Design review of a nanobody against an Archaeoglobaceae thioredoxin domain protein

The target was a thioredoxin domain protein from Archaeoglobaceae.

Target sequence: MIKAIVFTSDSCPYCRIFEKIVLNELKRKFPIEFEVVNISKNPDLAEKFNIEIVPTLILVKDGKVIGGFMGFSDLKTAEAAIKKQLKANCYGKCP

Starting nanobody, numbered sequentially along the chain: DVQLQASGGGSVQAGGSLRLSCVASQNVSNFETLGWYRQVPGSQRERVALIIDRGTMYAGSVEGRFTISRDNAKNSIYLQMNNLKPEDSAVYYCRAASKGKYWGQGTQVTVSS

Here is the predicted structure of the unmutated complex.
Amino acid sequence: MIKAIVFTSDSCPYCRIFEKIVLNELKRKFPIEFEVVNISKNPDLAEKFNIEIVPTLILVKDGKVIGGFMGFSDLKTAEAAIKKQLKANCYGKCP
Amino acid sequence: DVQLQASGGGSVQAGGSLRLSCVASQNVSNFETLGWYRQVPGSQRERVALIIDRGTMYAGSVEGRFTISRDNAKNSIYLQMNNLKPEDSAVYYCRAASKGKYWGQGTQVTVSS
């Protein structure tokens, strides 16, 4: 099962913009789980995935990173990246 | 210790392409992350592209234009940079990380309008 983890922080205006403008639409378009993680409240998880910039979206399968993007990304760019990365990692389960 | 040698920088007009190479002194499959960073004078080094676990990640500003790859047989990682823009001008550094973090020396990329 592939899921998305979106890393944010307390003082991140671009994270709020990303969540409202980009993330909500990605949730509608892709049938995967999206989890939002605040790195100030979950430093261990951010360290595990070596998160250095927010917002960052990672795609995870079986505890391993299979893709994502770093920093703010508009909807068109984010959608194209996720679609490409899901297609590459579906092991015969994609259309 | 691990040594990384970066090359392939140069000058190119906007819209052009360059391919950066980085040769490691060890098998690149030994590292948890492999990547390219860039730095403009007076700024902090920023992440451009990563190979991590089974995937790749890109900064939003280069998504769709840059491609990171590796060749385990040649102990090398690459950055294919297409549709270059003046804001891509920087010194580019390769990096390999596991428990330790290792940097190559920089290679200059200059994109003129």
């Amino acid at each position: 099962m592939i899921k998305a983890i979106v890393f944010t922080s307390d003082s991140c205006p671009y994270c709020r913009i990303f969540e409202k403008i980009v993330l909500n639409e990605l949730k509608r378009k892709f049938p995967i789980e999206f989890e939002v993680v605040n790195i100030s409240k979950n430093p261990d998880l951010a360290e595990k995935f070596n998160i250095e910039i927010v917002p960052t979206l990672i795609l995870v399968k079986d505890g391993k990173v299979i893709g994502g993007f770093m920093g703010f990304s508009d909807l068109k760019t984010a959608e194209a990246a996720i679609k490409k990365q899901l297609k590459a990692n579906c092991y015969g389960k994609c259309p | 210790d691990v040594q990384l040698q970066a090359s392939g920088g140069g000058s190119v007009q906007a819209g052009g392409s360059l391919r950066l190479s980085c040769v490691a002194s060890q098998n690149v499959s030994n590292f948890e992350t492999l990547g390219w960073y860039r730095q403009v004078p007076g700024s902090q080094r920023e992440r451009v592209a990563l190979i991590i676990d089974r995937g790749t990640m890109y900064a939003g500003s280069v998504e769709g234009r840059f491609t990171i790859s590796r060749d385990n047989a040649k102990n090398s990682i690459y950055l294919q940079m297409n549709n270059l823009k003046p804001e891509d001008s920087a010194v580019y550094y390769c990096r390999a990380a596991s428990k330790g973090k290792y940097w190559g020396q920089g290679t200059q990329v200059t994109v003129s309008s």

All structures and effects on binding described here were computational predictions, and none was measured.

For the first variant, Leu50→Lys/Gly55→Ser in the binder's CDR2, the predicted outcome was a large loss of affinity. Leu50 had rested against target Met70, and Gly55 had shared a backbone hydrogen bond with target Val65. The variant could not be placed reliably, and either edit might have been responsible. The starting design remained the running best.

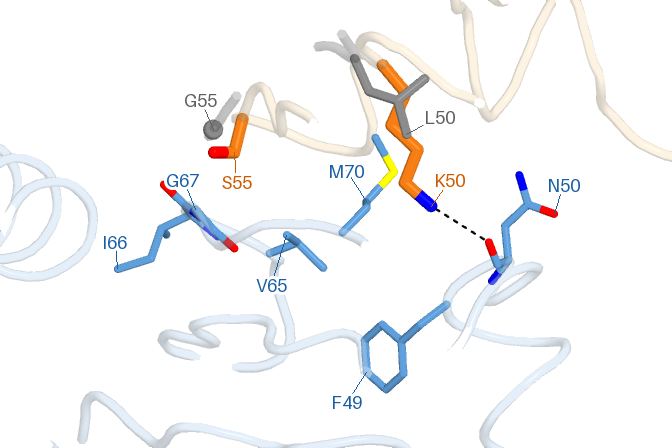
Leu50→Lys/Gly55→Ser, with old side chains in gray, new ones in orange and target residues, including Val65 and Met70, in blue. Throughout, dashed lines are the polar contacts of just the one model drawn; the text counts only contacts that most of the models share.

Thr33→Ser/Ala59→Thr likely favored complex formation, and became the running best. In CDR1, Ser33 grazed target Asn50, whereas Thr33 had made no steady contact. Position 59 in CDR2 still only brushed target Met70. Elsewhere, target Glu52 gained a hydrogen bond from binder Tyr37 and a salt bridge from binder Arg95. These may have helped, but neither edit could be credited alone.

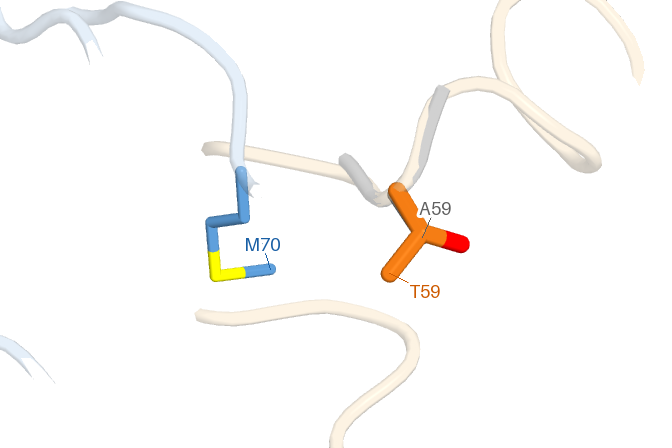
Ala59→Thr beside target Met70.

The model suggested that Gly55→Ser alone left affinity far lower than before, and it was dropped. Again no reliable complex emerged. Glycine can adopt backbone angles that other residues resist, so the bond to Val65, on a target strand, may have required a turn that serine could not easily make.

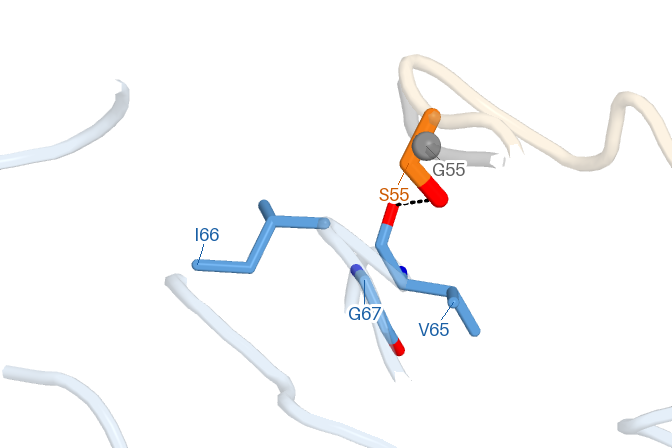
Gly55→Ser beside target Val65, Ile66 and Gly67.

For Arg54→His/Thr59→Pro, the computed binding verdict was favorable, and both edits were carried forward. His54 preserved the arginine's packing against target Lys64 and its backbone bond to target Val65, while Pro59 settled against target Met70, which threonine had only skimmed. Less positive charge beside the lysine and a nonpolar ring against the methionine were both plausible benefits.

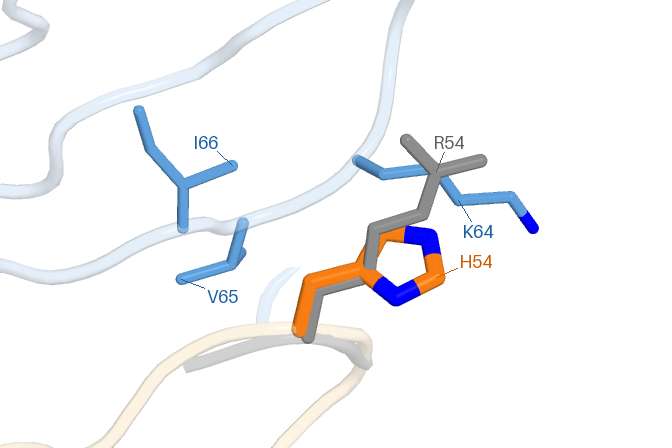
Arg54→His beside target Lys64, Val65 and Ile66.

Given Pro59→Thr, the model expected greatly diminished binding, so proline stayed. Packing against target Met70 shrank back to a glancing contact. This reversal isolated position 59 and suggested that proline had contributed substantially to the preceding gain, whether through its own shape or by replacing an ill-suited threonine.

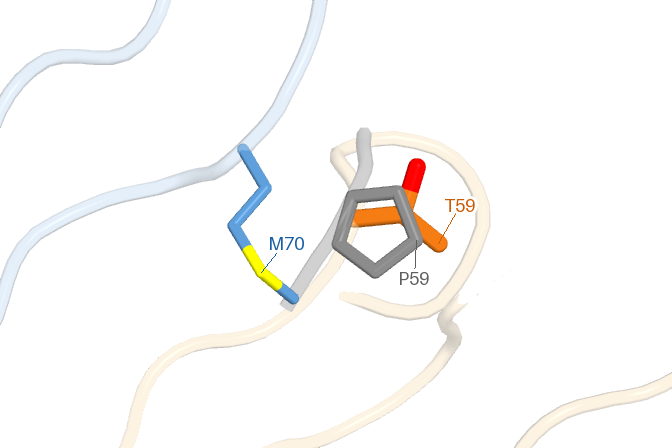
Pro59→Thr beside target Met70.

With Leu50→Tyr/Pro59→Tyr, the prediction was a loss of affinity, and neither edit was kept. Tyr50 pressed against target Met70, which leucine by then only brushed, and hydrogen-bonded to the backbone of target Asn50. Tyr59 added target Ile53 and Gly71 to its Met70 contact, and binder Gly60 gained a backbone bond to that methionine. These richer contacts did not explain the loss.

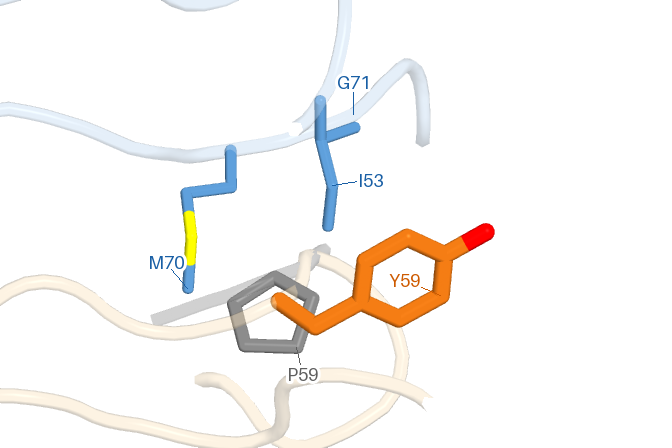
Pro59→Tyr beside target Ile53, Met70 and Gly71.

Thr56→Pro likely disfavored complex formation strongly, and was discarded. Both residues lay loosely against target Gly67, Gly68 and Gln85. However, binder Met57 lost its packing with target Phe69 and binder Pro59 with target Met70, although binder Leu50 gained packing there. Proline's constrained backbone may have distorted this stretch of CDR2.

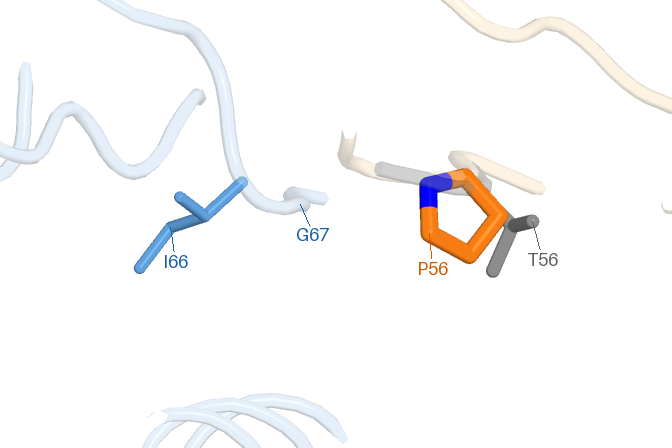
Thr56→Pro beside target Ile66 and Gly67.

According to the model, Ala97→Asp in CDR3 left affinity higher than before, and it joined the running best. Alanine had made no lasting contact, whereas aspartate hydrogen-bonded to Asn50 in a target loop. A carboxylate is a good partner for an asparagine amide, and the new bond apparently outweighed the loss of the salt bridge between binder Arg95 and target Glu52.

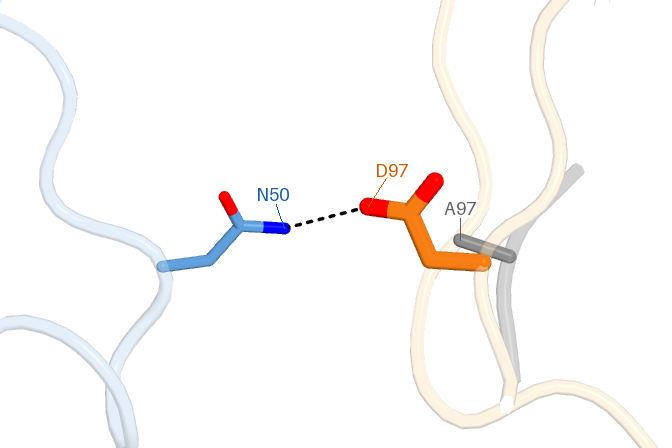
Ala97→Asp beside target Asn50.

The predicted verdict on His54→Val/Met57→Ser was strongly unfavorable, and the running best stood. His54 had leaned on target Lys64, while Met57 had covered target Ile58, Gly68, Phe69 and Met70. The variant had no dependable binding geometry. A small polar serine probably could not cover that hydrophobic patch, though the valine may also have contributed.

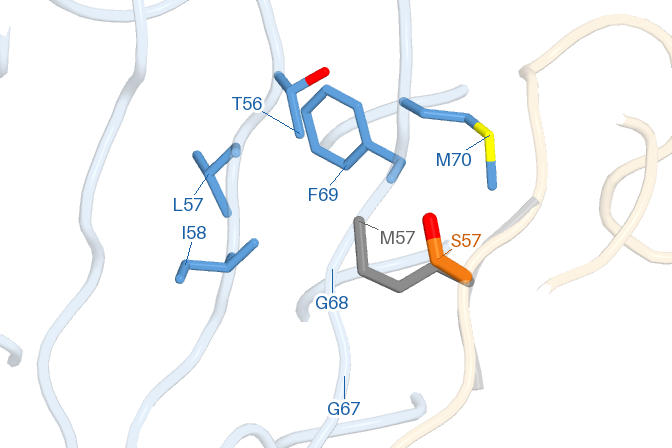
Met57→Ser, overlaid on the earlier design's pose, near target Ile58, Gly68, Phe69 and Met70.

Given Pro59→Ala, the model expected essentially unaltered binding, and proline was retained. Alanine made only slight contact with target Met70, while binder Leu50 packed against it, perhaps compensating. The proline ring therefore seemed dispensable, and the earlier loss with threonine looked more like a problem with threonine itself.

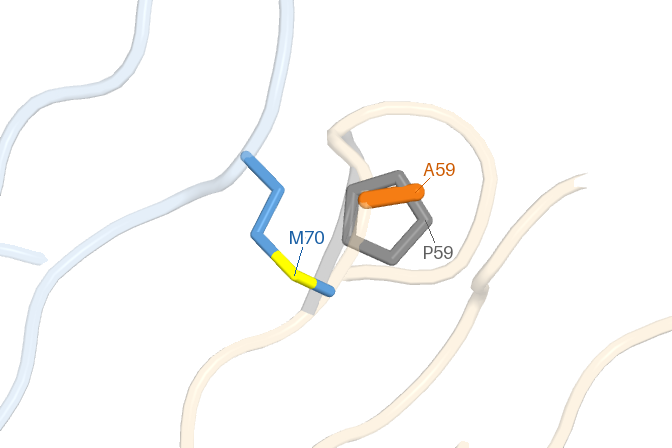
Pro59→Ala beside target Met70.

For Asp53→Gln/Gly55→Gln, the predicted outcome was a large loss of affinity, and both edits were dropped. Asp53 had lain against target Lys64 and Val65 and, like Gly55, had hydrogen-bonded to the valine's backbone. No convincing complex was found. Losing the glycine could have sufficed, as it had with serine, so the importance of Asp53 remained unresolved.

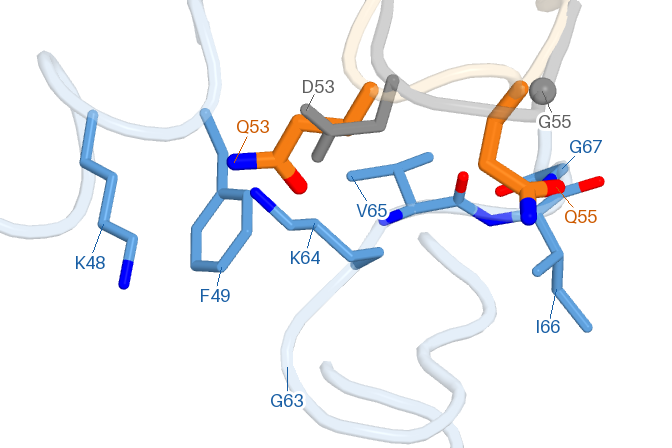
Asp53→Gln/Gly55→Gln, overlaid on the earlier design's pose, near target Lys64, Val65 and Ile66.

Thr56→Ile/Met57→Asp likely made complex formation much less favorable, and was set aside. Thr56 had touched the target only lightly, but Met57 had occupied the patch around target Ile58 and Phe69. The variant's position was too uncertain for contacts to be read. The cost of burying a charge on that nonpolar surface was a reasonable explanation, although the isoleucine was not tested separately.

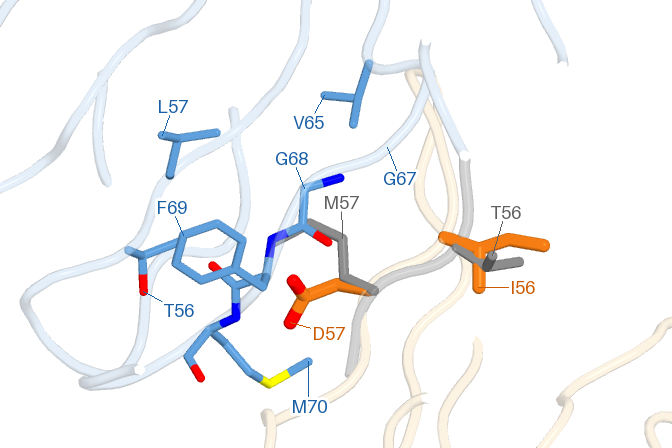
Thr56→Ile/Met57→Asp, overlaid on the earlier design's pose, near target Gly67, Gly68, Phe69 and Met70.

The model suggested that Met57→Phe left affinity far lower, so methionine stayed. The ring reached the same target residues, plus Val65 and Gly67, but binder Tyr58 lost its backbone hydrogen bond to target Met70. Hydrophobicity alone appeared insufficient: a rigid, bulky ring may have held apart backbones that flexible methionine allowed to meet.

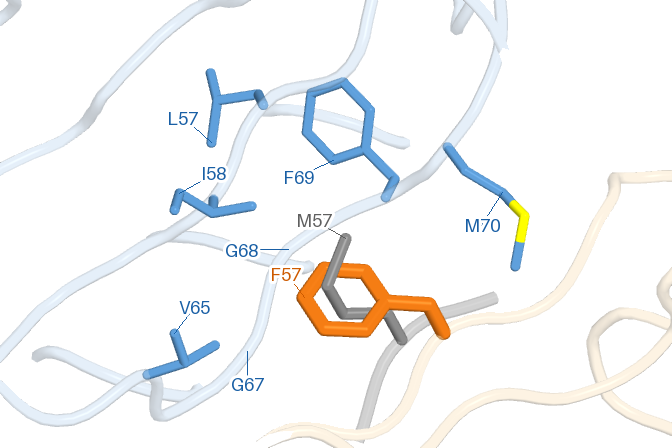
Met57→Phe among target Ile58, Val65, Phe69 and Met70.

For Tyr58→Phe/Pro59→Arg, the computed verdict was neutral, and the running best was unchanged. Phe58 kept the backbone bond to target Met70, an interaction that needs no side-chain hydroxyl. Arg59 traded proline's packing for light contact with target Ile53 and Met70, consistent with some freedom at this position.

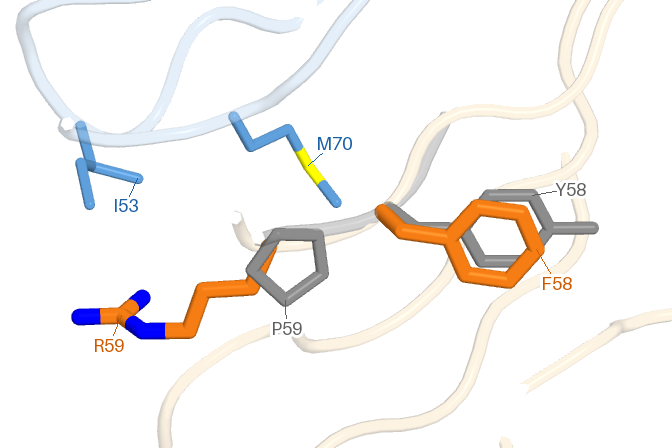
Tyr58→Phe/Pro59→Arg beside target Ile53 and Met70.

With His54→Glu/Asp97→Ala, binding was expected to diminish, and the variant was not kept. Glu54 held the backbone bond to target Val65 but lost the packing against target Lys64, despite their opposite charges. Ala97 gave up the bond to target Asn50, while binder Arg95 regained its salt bridge with target Glu52. The result fitted the earlier benefit of Asp97 and left the glutamate's own effect uncertain.

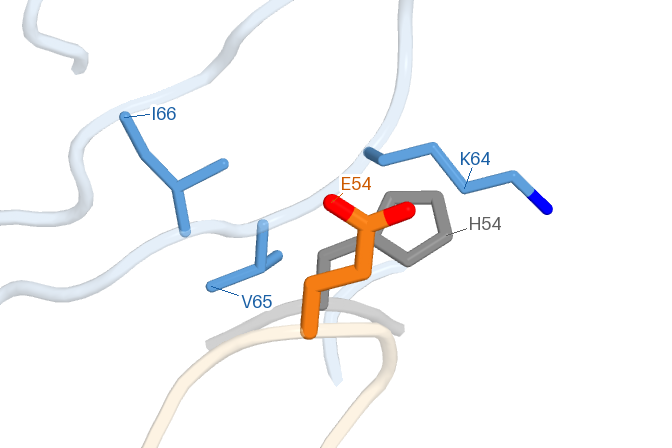
His54→Glu beside target Lys64, Val65 and Ile66.

The prediction for Thr56→Ser/Arg95→Lys was no appreciable change in affinity, and neither edit was adopted. Ser56 still skimmed target Gly67 and Gly68 but no longer reached Ile66 or Gln85, and Lys95 met target Glu52 as faintly as arginine had. Binder Met57 lost its packing with target Phe69, suggesting that this particular contact was not essential.

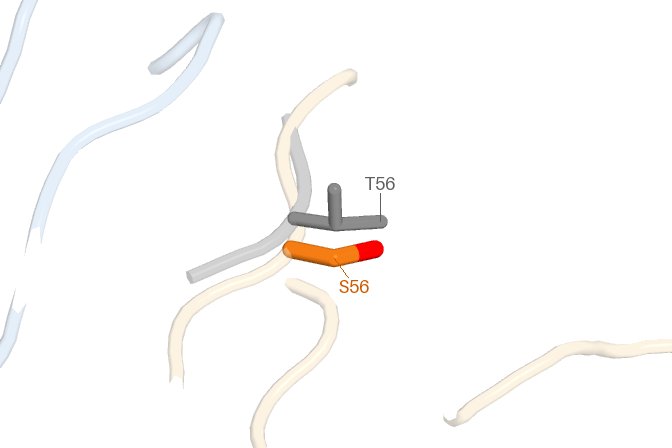
Thr56→Ser, with no target residue near enough to be drawn.

Met57→Ala/Tyr58→Ile likely disfavored complex formation severely, and was rejected. The methionine's hydrophobic packing and the tyrosine's backbone bond to target Met70 gave way to an arrangement the model could not resolve. Alanine was probably too short for the patch, in keeping with the other losses at position 57, though Ile58 may have added to the damage.

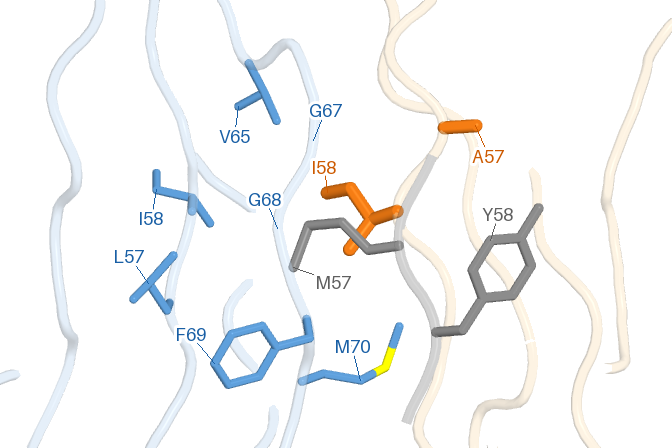
Met57→Ala/Tyr58→Ile, overlaid on the earlier design's pose, near target Ile58, Phe69 and Met70.

The model suggested that Pro59→Leu left affinity about where it was, and proline remained. Leucine only grazed target Ile53 and Met70, while binder Gly60 gained a backbone bond to that methionine, possibly offsetting the looser packing.

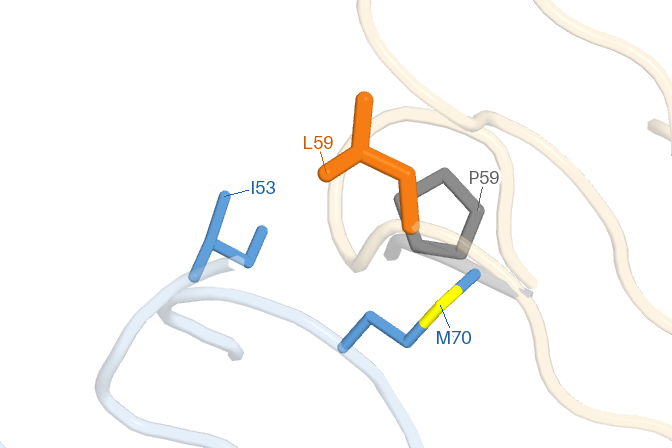
Pro59→Leu beside target Ile53 and Met70.

The best design overall carried Thr33→Ser/Arg54→His/Ala59→Pro/Ala97→Asp. It was predicted to bind far better than the starting nanobody, with moderate confidence in the modelled interface.

Final sequence: DVQLQASGGGSVQAGGSLRLSCVASQNVSNFESLGWYRQVPGSQRERVALIIDHGTMYPGSVEGRFTISRDNAKNSIYLQMNNLKPEDSAVYYCRADSKGKYWGQGTQVTVSS

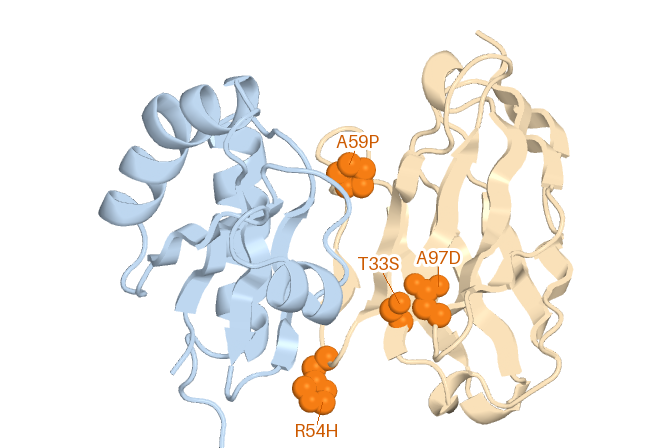
The whole final complex, with the target in pale blue, the binder in pale orange and side chains that differ from the start as orange spheres.

The predictions favored a binder whose CDR2 lay closely along the target's strands, with hydrogen bonds from Asp53, His54 and Gly55 to the backbone of target Val65, and from Tyr58 to that of target Met70. The clearest preferences were for glycine at binder position 55 and for flexible, nonpolar methionine at 57, over target Ile58, Gly68, Phe69 and Met70. Binder Ile52 added nonpolar packing against target Phe49 and Val65. The target loop bearing Asn50 and Glu52 took polar partners: binder Ser33 and Asp97 bonded to the asparagine, framework Tyr37 to the glutamate and framework Arg47 to both. Of these, only Asp97 had its benefit isolated.

Binder position 59 accepted proline, alanine or leucine, and arginine alongside Phe58, while the conservative pair Ser56 and Lys95 was also tolerated. The predictions argued against replacing Gly55 or Met57, against proline at 56, threonine at 59 or paired tyrosines at 50 and 59, and against assuming that a larger side chain with more contacts would bind better.